Interviewer: The target is a Rieske domain-containing protein from the Cyanobacteriota/Melainabacteria group.

Target sequence: MKPDPTHVSASPTPLSRREFLISLALWSGWGGLGLALLEALRVPAYQPAERRVEVGRPQDIAAGVTPLPLYQAWLVRNQHGFYALKAVCPHLGCPPEWRPLQSQFVCPCHDSRFDREGGLRQGPALRALERYEIQLNQSGNLVLNLDRSYRRENGGWQLPGAFVSWPA

Starting binder sequence: DEEIKKIVKEFLKEQKPLVKKLKKVIKKAKKQKKNREKFLLNKPEIQYIFHNIVLRTALMVRELIREGNEELAIEVIIKVIKMLQ

The two are predicted to dock like this:
């Protein structure tokens, strides 16, 4: 029977209340399945262990600048201790090279220059070199954390993890 | 030119105690033949000393060659080799 708009009893013949409730329950089931699928596809943020590498005992490291090419780093010993410079130029990421005759790092890509401390001497870089976190472990070895570094410009070089006093 | 020679002289002075330490470690290894595997596990100490001597010397030699000071570069190589003997 086709609904007649003038017919007083012509409420639409929608789903009965039972059919409506069953439909609602089925939709809530599909919604629950959808949420369960989204949660199953939701992978916890992967956070790998930080890369910590032993780079030597303090007594085995000469004064001055020691290359650590495997870690893209320069280990520097001065009269007060140790810090590790990240060999990544803050301009575009090229590896600065230590020039012992000039007592400076020089980026081969655009000639940015940095002093022995990693401080900016000449652009186009606009920041100092970053310093890796460095620690002395219980076995007496210097350890770099390759996944944590500090910027000079926000005070990071003054943090305890940016330097190892030696002798302590 | 005199400043470069001063820098090289100080560099060579810095290498002497490291070479001495390397020889000491090698001498200990020859005495500890029955603990060969344990001494080989002590490789990182030898590698760190090797890094300080060899890679720093290579950087100095390269920079001396770049500055056109090939005679001083050869002198540095010879002096470091003589220290290791």
């Amino acid at each position: 029977m086709k609904p007649d708009p003038t017919h007083v009893s012509a409420s639409p013949t929608p789903l009965s209340r039972r059919e409506f409730l069953i439909s609602l329950a089925l939709w809530s089931g599909w919604g629950g399945l959808g949420l369960a699928l989204l949660e199953a596809l939701r992978v916890p943020a992967y956070q790998p262990a930080e890369r910590r590498v032993e780079v030597g005992r303090p007594q085995d490291i000469a004064a001055g600048v020691t290359p650590l090419p495997l870690y893209q780093a320069w280990l520097v010993r001065n009269q007060h201790g140790f810090y590790a410079l990240k060999a990544v130029c803050p301009h575009l990421g090229c590896p600065p090279e230590w020039r012992p005759l000039q007592s400076q790092f020089v980026c081969p890509c655009h000639d940015s220059r940095f002093d022995r401390e990693g401080g900016l001497r000449q652009g186009p870089a606009l920041r100092a070199l970053e310093r890796y976190e460095i620690q002395l472990n219980q076995s007496g070895n210097l350890v770099l954390n390759l996944d944590r570094s500090y910027r000079r410009e926000n005070g990071g070089w003054q943090l305890p993890g940016a330097f190892v006093s030696w002798p302590a | 030119d005199e400043e470069i020679k001063k820098i090289v002289k100080e560099f060579l002075k810095e290498q002497k105690p490291l070479v001495k330490k390397l020889k000491k470690v090698i001498k200990k290894a020859k005495k500890q033949k029955k603990n060969r595997e344990k001494f080989l596990l002590n490789k990182p100490e030898i590698q760190y000393i090797f890094h300080n001597i060899v890679l720093r010397t290579a950087l100095m030699v390269r920079e001396l060659i770049r500055e056109g000071n090939e005679e001083l570069a050869i002198e540095v190589i010879i002096k470091v080799i003589k220290m290791l003997q």

Designer: The structures and the binding effects discussed here are all computed estimates, and only experiments could confirm them.

Interviewer: The first mutant is Leu18→Asn + Asn52→Arg + Leu64→Asn. What do the old residues do?

Designer: On the binder's first helix, Leu18 rests against the target's Ala62. On its second helix, Asn52 hydrogen-bonds to the target's Thr66, and Leu64 covers Leu101. With all three mutations, predicted affinity falls, so the starting design remains the running best. The model finds no clear placement for the mutant, so there are no new contacts to read. Two greasy side chains become polar where they met nonpolar target residues, which may contribute, but the three mutations can't be separated.

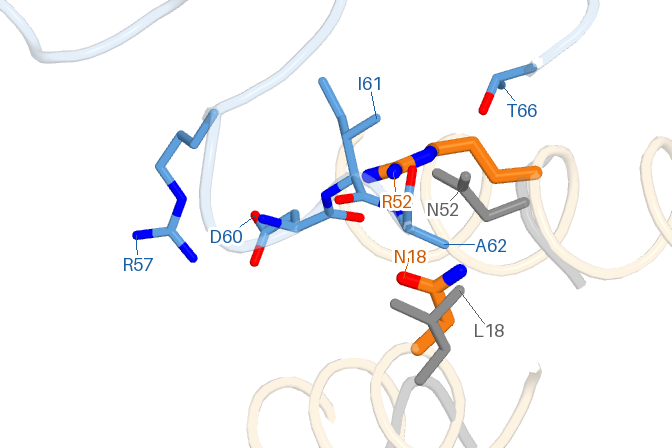
Leu18→Asn and Asn52→Arg, laid onto the earlier design's pose, with the old side chains gray, the new ones orange and the target's Arg57, Asp60, Ile61, Ala62 and Thr66 blue. Dashes in these pictures mark polar contacts in a single prediction; the description keeps to bonds found in a majority of the models.

Interviewer: Next is Tyr48→His, a single mutation on the second helix.

Designer: Tyr48 lies against the target's Val55 and Gly56, and its side chain hydrogen-bonds to the backbone of Glu54. The change leaves predicted affinity about level, and the mutation is not carried forward. His48 keeps the contact with Val55 and Gly56 but loses the hydrogen bond. Nearby, the binder's Glu45 now also touches the target's Arg57. Perhaps the retained ring contact is enough to offset the lost bond.

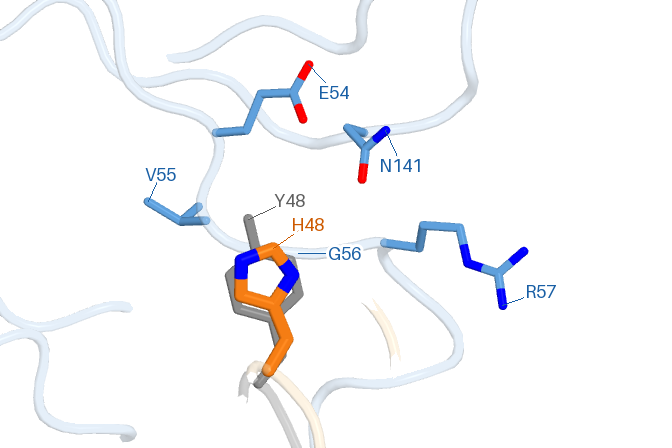
Tyr48→His, with the target's Glu54, Val55, Gly56, Arg57 and Asn141.

Interviewer: Now Lys21→Ser + Glu63→Asp, one mutation on each helix.

Designer: Lys21 forms a salt bridge with the target's Asp60 but sits close to Arg57, which is also positive. Glu63 pairs with Arg99 and lies along Arg99, Pro100 and Leu101. The double mutant is expected to be a stronger binder, and both mutations are carried forward. Ser21 hydrogen-bonds to Asp60, while Asp63 keeps its three neighbors and hydrogen-bonds to the backbone of Leu101. Elsewhere, the binder's Arg62 gains a hydrogen bond to the backbone of Trp98. Removing a positive charge beside Arg57 probably helps, though the pair doesn't show which mutation matters more.

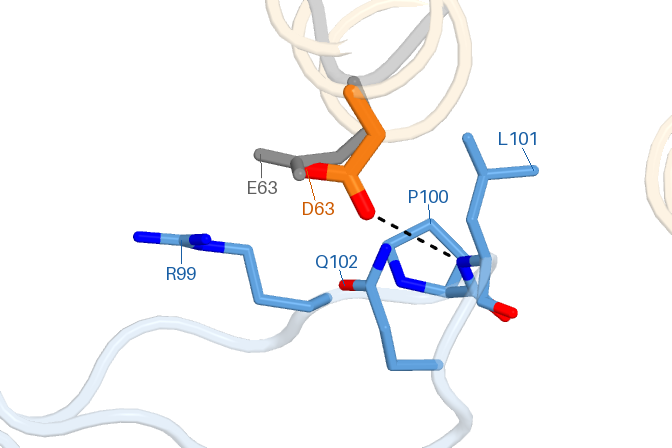
Glu63→Asp, with the target's Arg99, Pro100, Leu101 and Gln102.

Interviewer: On that background comes Asn52→His + Arg66→Met + Glu67→Leu, all on the second helix.

Designer: Asn52 touches the target's Thr66. Arg66 forms a salt bridge with Glu97 while sitting near the like-charged Arg99. Glu67 lies against Leu101 and hydrogen-bonds to Gln102. This mutant is predicted to destabilize the complex severely, and the running best stands. Again the model offers no clear placement. Two charged side chains become nonpolar, giving up a salt bridge and a hydrogen bond, which is a plausible cause, but no single mutation can be blamed.

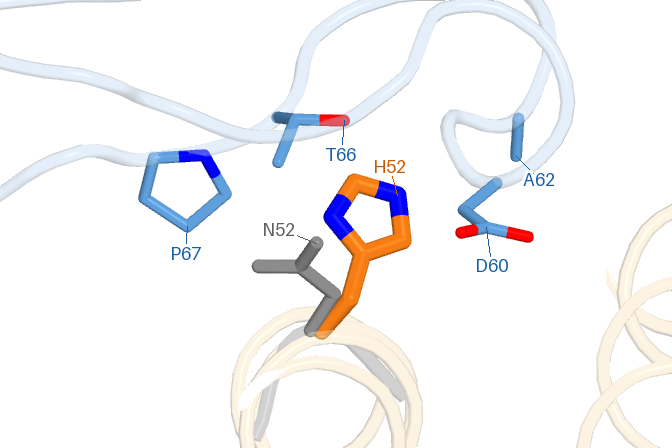
Asn52→His, laid onto the earlier design's pose, with the target's Asp60, Ala62, Thr66 and Pro67.

Interviewer: What about Arg56→Leu by itself?

Designer: Arg56, midway along the second helix, is well connected. Its side chain hydrogen-bonds to the backbones of the target's Ala63 and Val65, and to Thr66. Replace it with leucine and predicted affinity drops sharply, so arginine stays. The mutant has no clear pose. The likely reason is simple: leucine's side chain can't form hydrogen bonds, so all three would be lost.

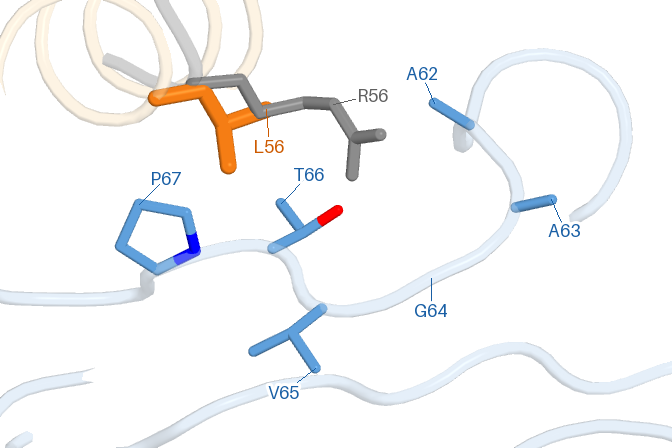
Arg56→Leu, with the target's Ala62, Ala63, Gly64, Val65, Thr66 and Pro67.

Interviewer: Then a charge reversal on the second helix, Glu45→Arg.

Designer: Glu45 has a sensible partner, a salt bridge with the target's Arg57. Even so, predicted affinity increases with the reversal, and Arg45 joins the running best. The new side chain forms a salt bridge with Asp60 and lies against both Asp60 and Arg57, despite sharing Arg57's charge. Arginine is longer than glutamate, so it may simply touch more of the target while finding a new partner.

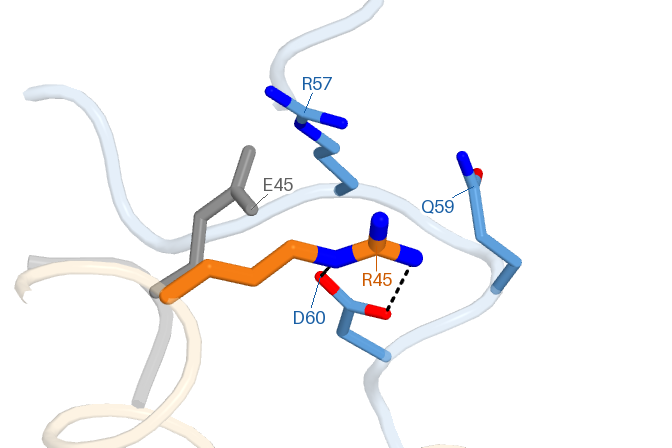
Glu45→Arg, with the target's Arg57, Gln59 and Asp60.

Interviewer: One turn further along the same helix is Ile49→Glu.

Designer: Ile49 rests against the target's Asp60. Glutamate there is predicted to destabilize the complex badly, and isoleucine is kept. No clear pose emerges for the mutant. Since this is a single mutation, the inference is fairly direct: a negative side chain next to a negative aspartate should be repelled.

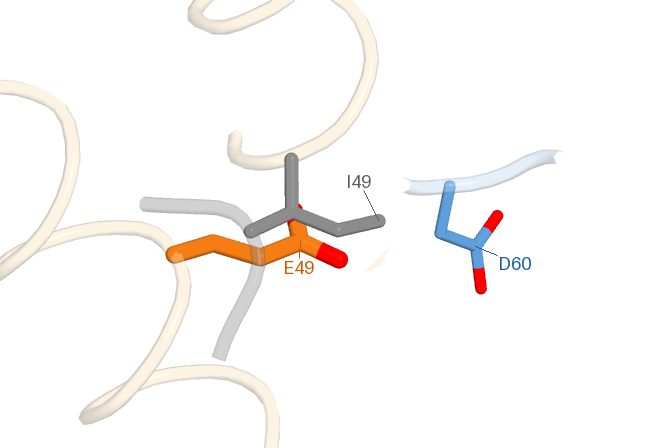
Ile49→Glu, with the target's Asp60.

Interviewer: Next is Tyr48→Met + Leu55→Met + Arg66→Glu.

Designer: All three are on the second helix. Tyr48 now touches the target's Val55, Gly56 and Asp60, and hydrogen-bonds to the backbone of Val55. Leu55 covers Pro67 and Pro69. Arg66 pairs with Glu97 but still sits near Arg99. Together the mutations are predicted to stabilize the complex by a large margin, and all three are carried forward. Met48 keeps Val55 and Gly56, Met55 keeps Pro67, and Glu66 forms a salt bridge with Arg99. On the first helix, Ile4 now meets Leu101 and Leu18 meets Ile61. Swapping a like charge near Arg99 for an opposite one is an attractive explanation, but the gain belongs to the trio.

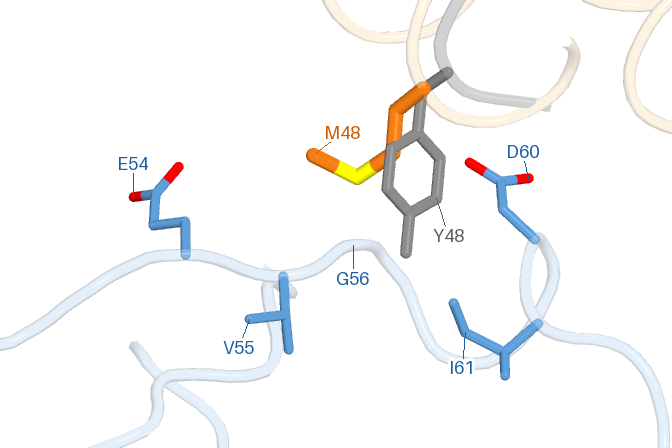
Tyr48→Met, with the target's Glu54, Val55, Gly56, Asp60 and Ile61.

Interviewer: Position 48 changes again in Met48→Trp + Leu59→Ile.

Designer: Met48 touches Val55 and Gly56, while Leu59, further along the second helix, sits among the target's Pro67, Trp74 and Pro100. This pair is expected to be a weaker binder, so neither mutation is kept. Trp48 actually gains contacts: it reaches Leu68 and hydrogen-bonds to the backbone of Val55. Ile59, however, no longer touches Trp74, and the binder's Met60 loses Leu101. Those lost nonpolar contacts may outweigh the gains, though the pair can't be split.

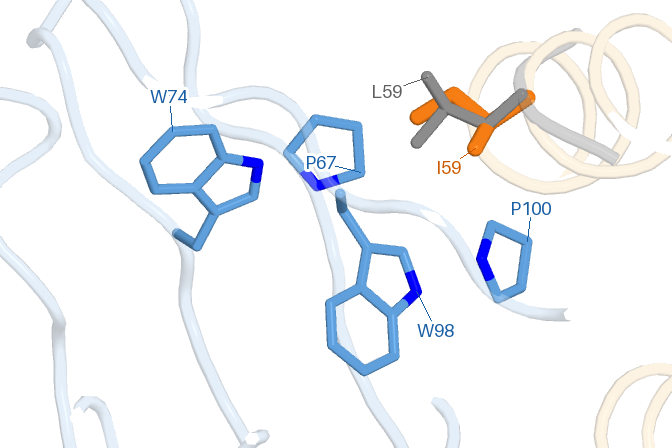
Leu59→Ile, with the target's Pro67, Trp74, Trp98 and Pro100.

Interviewer: And Ile4→Met + Leu18→Asn + Met55→Phe?

Designer: On the first helix, Ile4 meets the target's Leu101, and Leu18 touches Asp60, Ile61 and Ala62. Met55, on the second, covers Pro67. Predicted affinity falls steeply, and the running best is unchanged. There is no clear placement to inspect. Asparagine at 18 again puts a polar group against nonpolar Ile61 and Ala62, which could hurt, but its share of the loss is unknown.

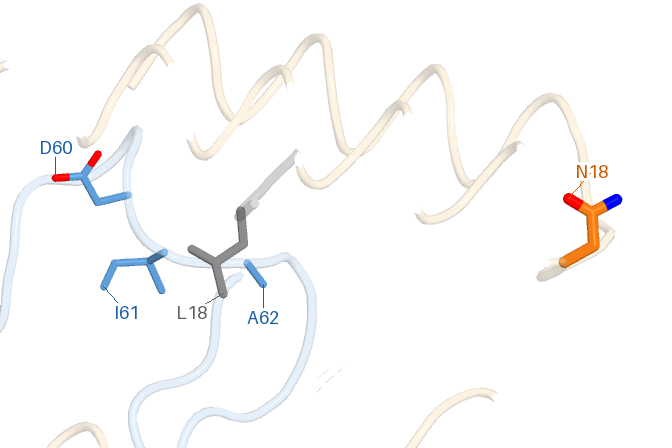
Leu18→Asn, laid onto the earlier design's pose, with the target's Asp60, Ile61 and Ala62.

Interviewer: Pro17→Arg is next, on the first helix. Does the proline do anything?

Designer: It has no lasting contact with the target. With arginine there, the complex is predicted to be more stable, and Arg17 is carried forward. Its side chain hydrogen-bonds to the backbones of the target's Gln59 and Ile61, although it also comes close to the like-charged Arg77. The binder's Glu14 now touches Ala62 and hydrogen-bonds to the backbone of Ala63. In exchange, Arg56 loses its hydrogen bond to the Ala63 backbone and its contact with Thr66. A long polar side chain probably helps by using a spot where proline offered nothing.

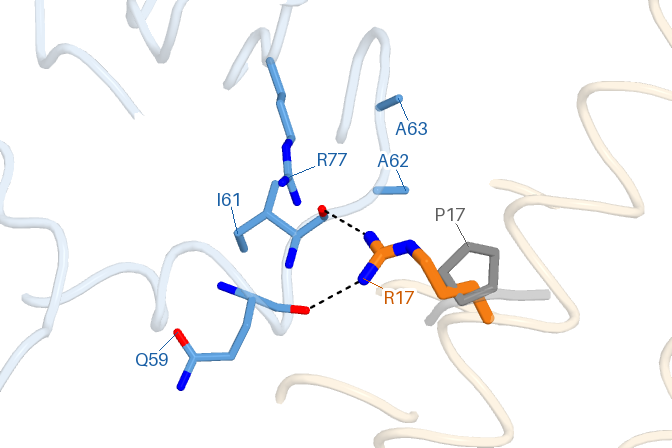
Pro17→Arg, with the target's Gln59, Ile61, Ala62, Ala63 and Arg77.

Interviewer: Back to position 49, this time with Ile49→Met.

Designer: Ile49 is still against the target's Asp60. Predicted affinity barely moves, and isoleucine stays. Met49 keeps the Asp60 contact, while Ser21 loses its hydrogen bond to Asp60 and Met48 loses Gly56. Methionine is uncharged like isoleucine, which may be why it is tolerated where glutamate was not.

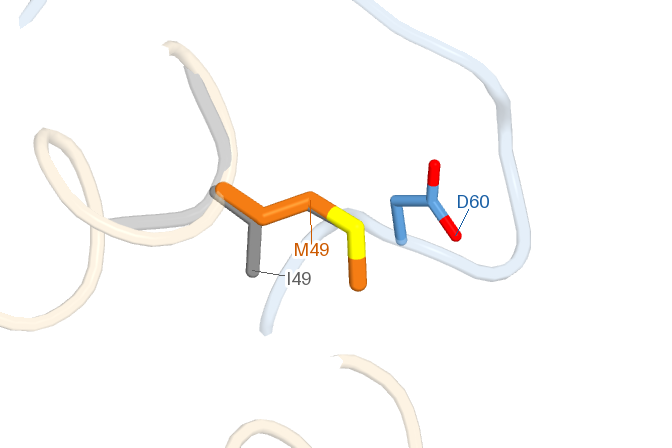
Ile49→Met, with the target's Asp60.

Interviewer: Then Leu18→Ile + Met48→Phe, one on each helix.

Designer: Leu18 touches the target's Ala62, and Met48 touches Val55 and Gly56. The double mutant is predicted to bind about as well as the running best, which is retained. Ile18 covers both Ile61 and Ala62. Phe48 keeps its two neighbors and adds Ile61, but Arg17 loses its hydrogen bond to the Gln59 backbone. Both positions stay nonpolar, which fits the small effect.

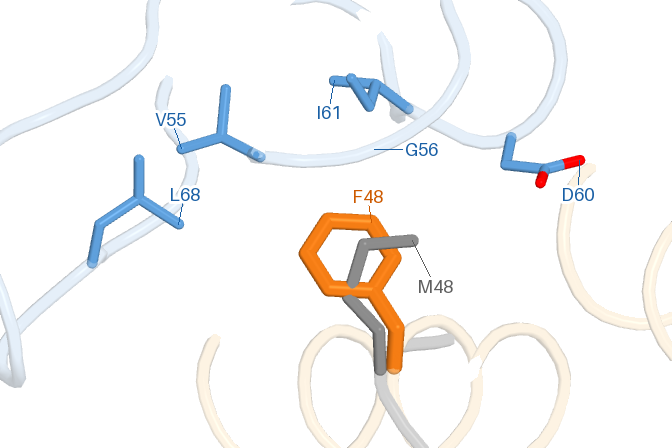
Met48→Phe, with the target's Val55, Gly56, Asp60, Ile61 and Leu68.

Interviewer: What happens with Arg45→Met + Asn52→Asp?

Designer: Arg45 forms a salt bridge with the target's Asp60 and lies against Arg57; Asn52 touches Thr66. Predicted affinity decreases sharply, and both old residues remain. The mutant has no clear pose. Methionine has no charge to pair with Asp60, so losing that salt bridge is a likely factor, but the change at 52 may contribute too.

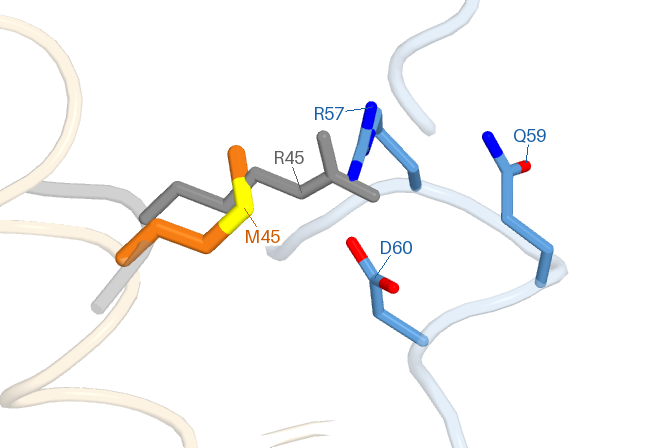
Arg45→Met, with the target's Arg57, Gln59 and Asp60.

Interviewer: On the first helix, Glu14→Tyr.

Designer: Glu14 touches the target's Ala62 and Ala63 and hydrogen-bonds to the backbone of Ala63. Tyrosine in its place is expected to make a much weaker binder, and glutamate is kept. Tyr14 finds no lasting contact, and the neighboring Arg17 loses both of its backbone hydrogen bonds. Arg56 does recover its bond to the Ala63 backbone, but evidently that isn't enough. Tyrosine's bulky ring may disturb this stretch of the helix.

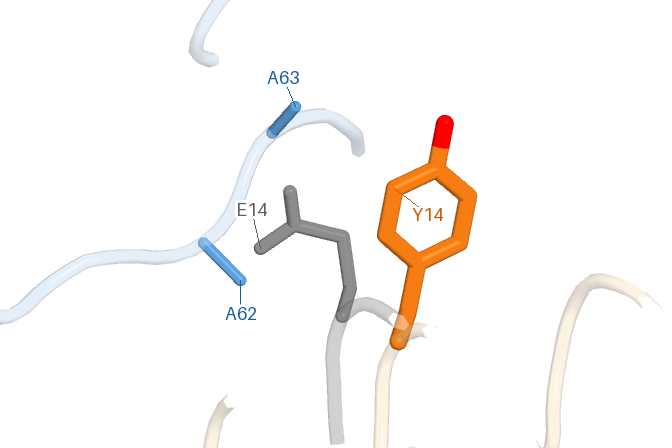
Glu14→Tyr, with the target's Ala62 and Ala63.

Interviewer: Leu41→Glu is at the start of the second helix.

Designer: Leu41 has no lasting contact with the target. The mutation leaves predicted affinity essentially unchanged, so it isn't adopted. Glu41 does form a salt bridge with the target's Arg57, as opposite charges should. The contacts don't explain why that brings no gain.

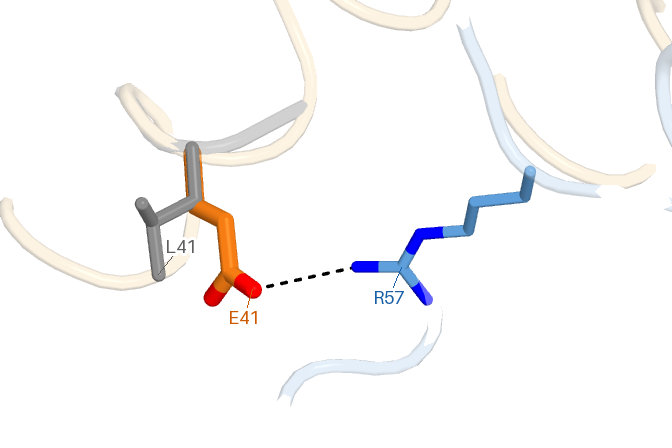
Leu41→Glu, with the target's Arg57.

Interviewer: Now Ile49→Met + Arg56→Asn + Leu59→Val.

Designer: Ile49 touches Asp60, Arg56 now only rests against Ala62, and Leu59 sits among Pro67, Trp74 and Pro100. Predicted affinity stays about where it was, and none of the three is carried forward. Met49 holds Asp60. Asn56 makes only glancing contact with the target, while Val59 keeps its neighbors and adds Trp98. Arg56 had already given up its hydrogen bonds in this background, so shortening it may cost little.

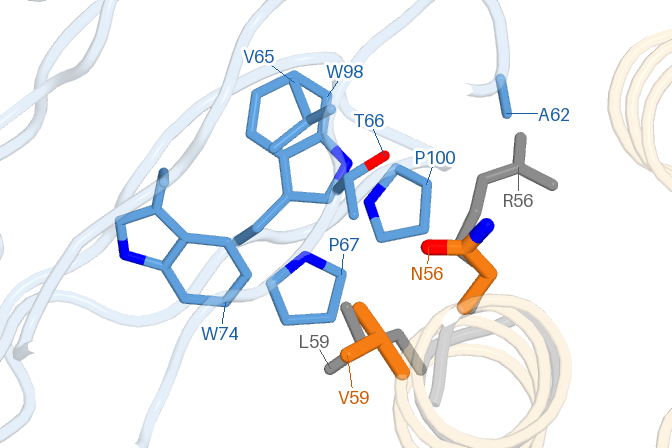
Arg56→Asn and Leu59→Val, with the target's Ala62, Val65, Thr66, Pro67, Trp74, Trp98 and Pro100.

Interviewer: And Arg45→Glu + Asp63→Glu + Glu66→Arg, which returns three positions to their starting residues?

Designer: Arg45 pairs with the target's Asp60, and Asp63 and Glu66 both pair with Arg99. Asp63 also hydrogen-bonds to the backbone of Leu101. Predicted affinity falls, and the running best holds. Glu45 has no lasting contact, and Glu63 keeps Arg99 but loses the Leu101 backbone bond. Arg66 pairs with Glu97 while bringing a like charge back beside Arg99. That repulsion and the lost Asp60 salt bridge are both plausible causes, but they arrive together.

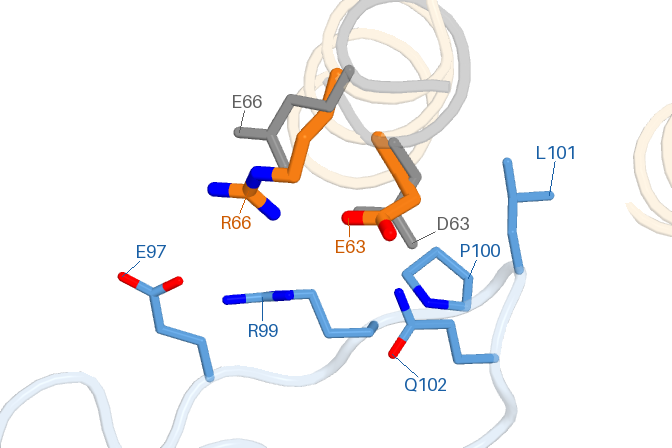
Asp63→Glu and Glu66→Arg, with the target's Glu97, Arg99, Pro100, Leu101 and Gln102.

Interviewer: That was the last mutant. Where does the design end up?

Designer: The overall best is the Pro17→Arg mutant. It carries seven mutations from the start: Pro17→Arg, Lys21→Ser, Glu45→Arg, Tyr48→Met, Leu55→Met, Glu63→Asp and Arg66→Glu. It is predicted to bind far more strongly than the starting design.

Final binder sequence: DEEIKKIVKEFLKEQKRLVKSLKKVIKKAKKQKKNREKFLLNKPRIQMIFHNIVMRTALMVRDLIEEGNEELAIEVIIKVIKMLQ

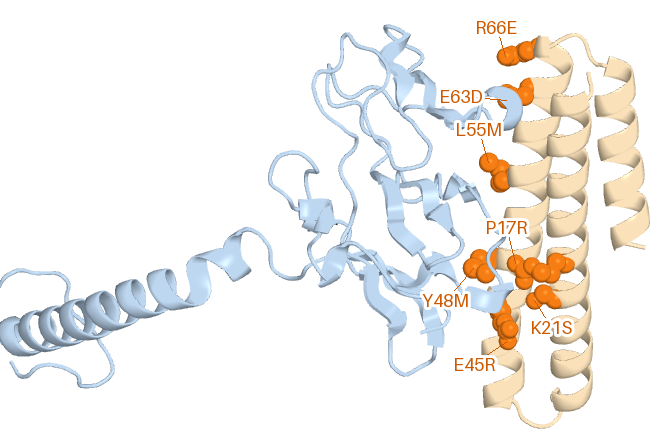
The whole final complex, with the target pale blue, the binder pale orange, and the side chains that differ from the start shown as orange spheres.

Interviewer: So what does this target want from a binder?

Designer: The predictions favor two helices that match its charges and cover its nonpolar patches. Near the target's Arg57 and Asp60, they favor arginine at binder position 45 and an uncharged, nonpolar residue at 49. Isoleucine and methionine both serve at 49, whereas glutamate alone is very costly. Serine at 21 belongs to a favorable pair.

Around the target's Arg99, they favor acids: aspartate at 63 and glutamate at 66. The evidence comes from combined mutations, so the share of each is uncertain.

On the first helix, Arg17 helps by itself, and Glu14 should not become tyrosine. Position 18 tolerates leucine or isoleucine against Ile61 and Ala62, while asparagine appears only in mutants that lose.

Position 48 is forgiving: histidine and phenylalanine hold level in their mutants, and methionine is part of the largest gain. Tryptophan appears only in a losing pair. At 59, facing Pro67 and Trp74, leucine is the safe choice and valine looks tolerable. Asparagine at 52 is best left alone, since every replacement tried sits in a losing combination.

Position 56 depends on context. Leucine is very costly while arginine holds its hydrogen bonds, yet asparagine passes in a later combination, once those bonds are gone. The main things to avoid are a negative charge at 49, extra positive charge beside Arg99, and the assumption that a new contact always means stronger predicted binding. Leu41→Glu gains a salt bridge and no predicted affinity.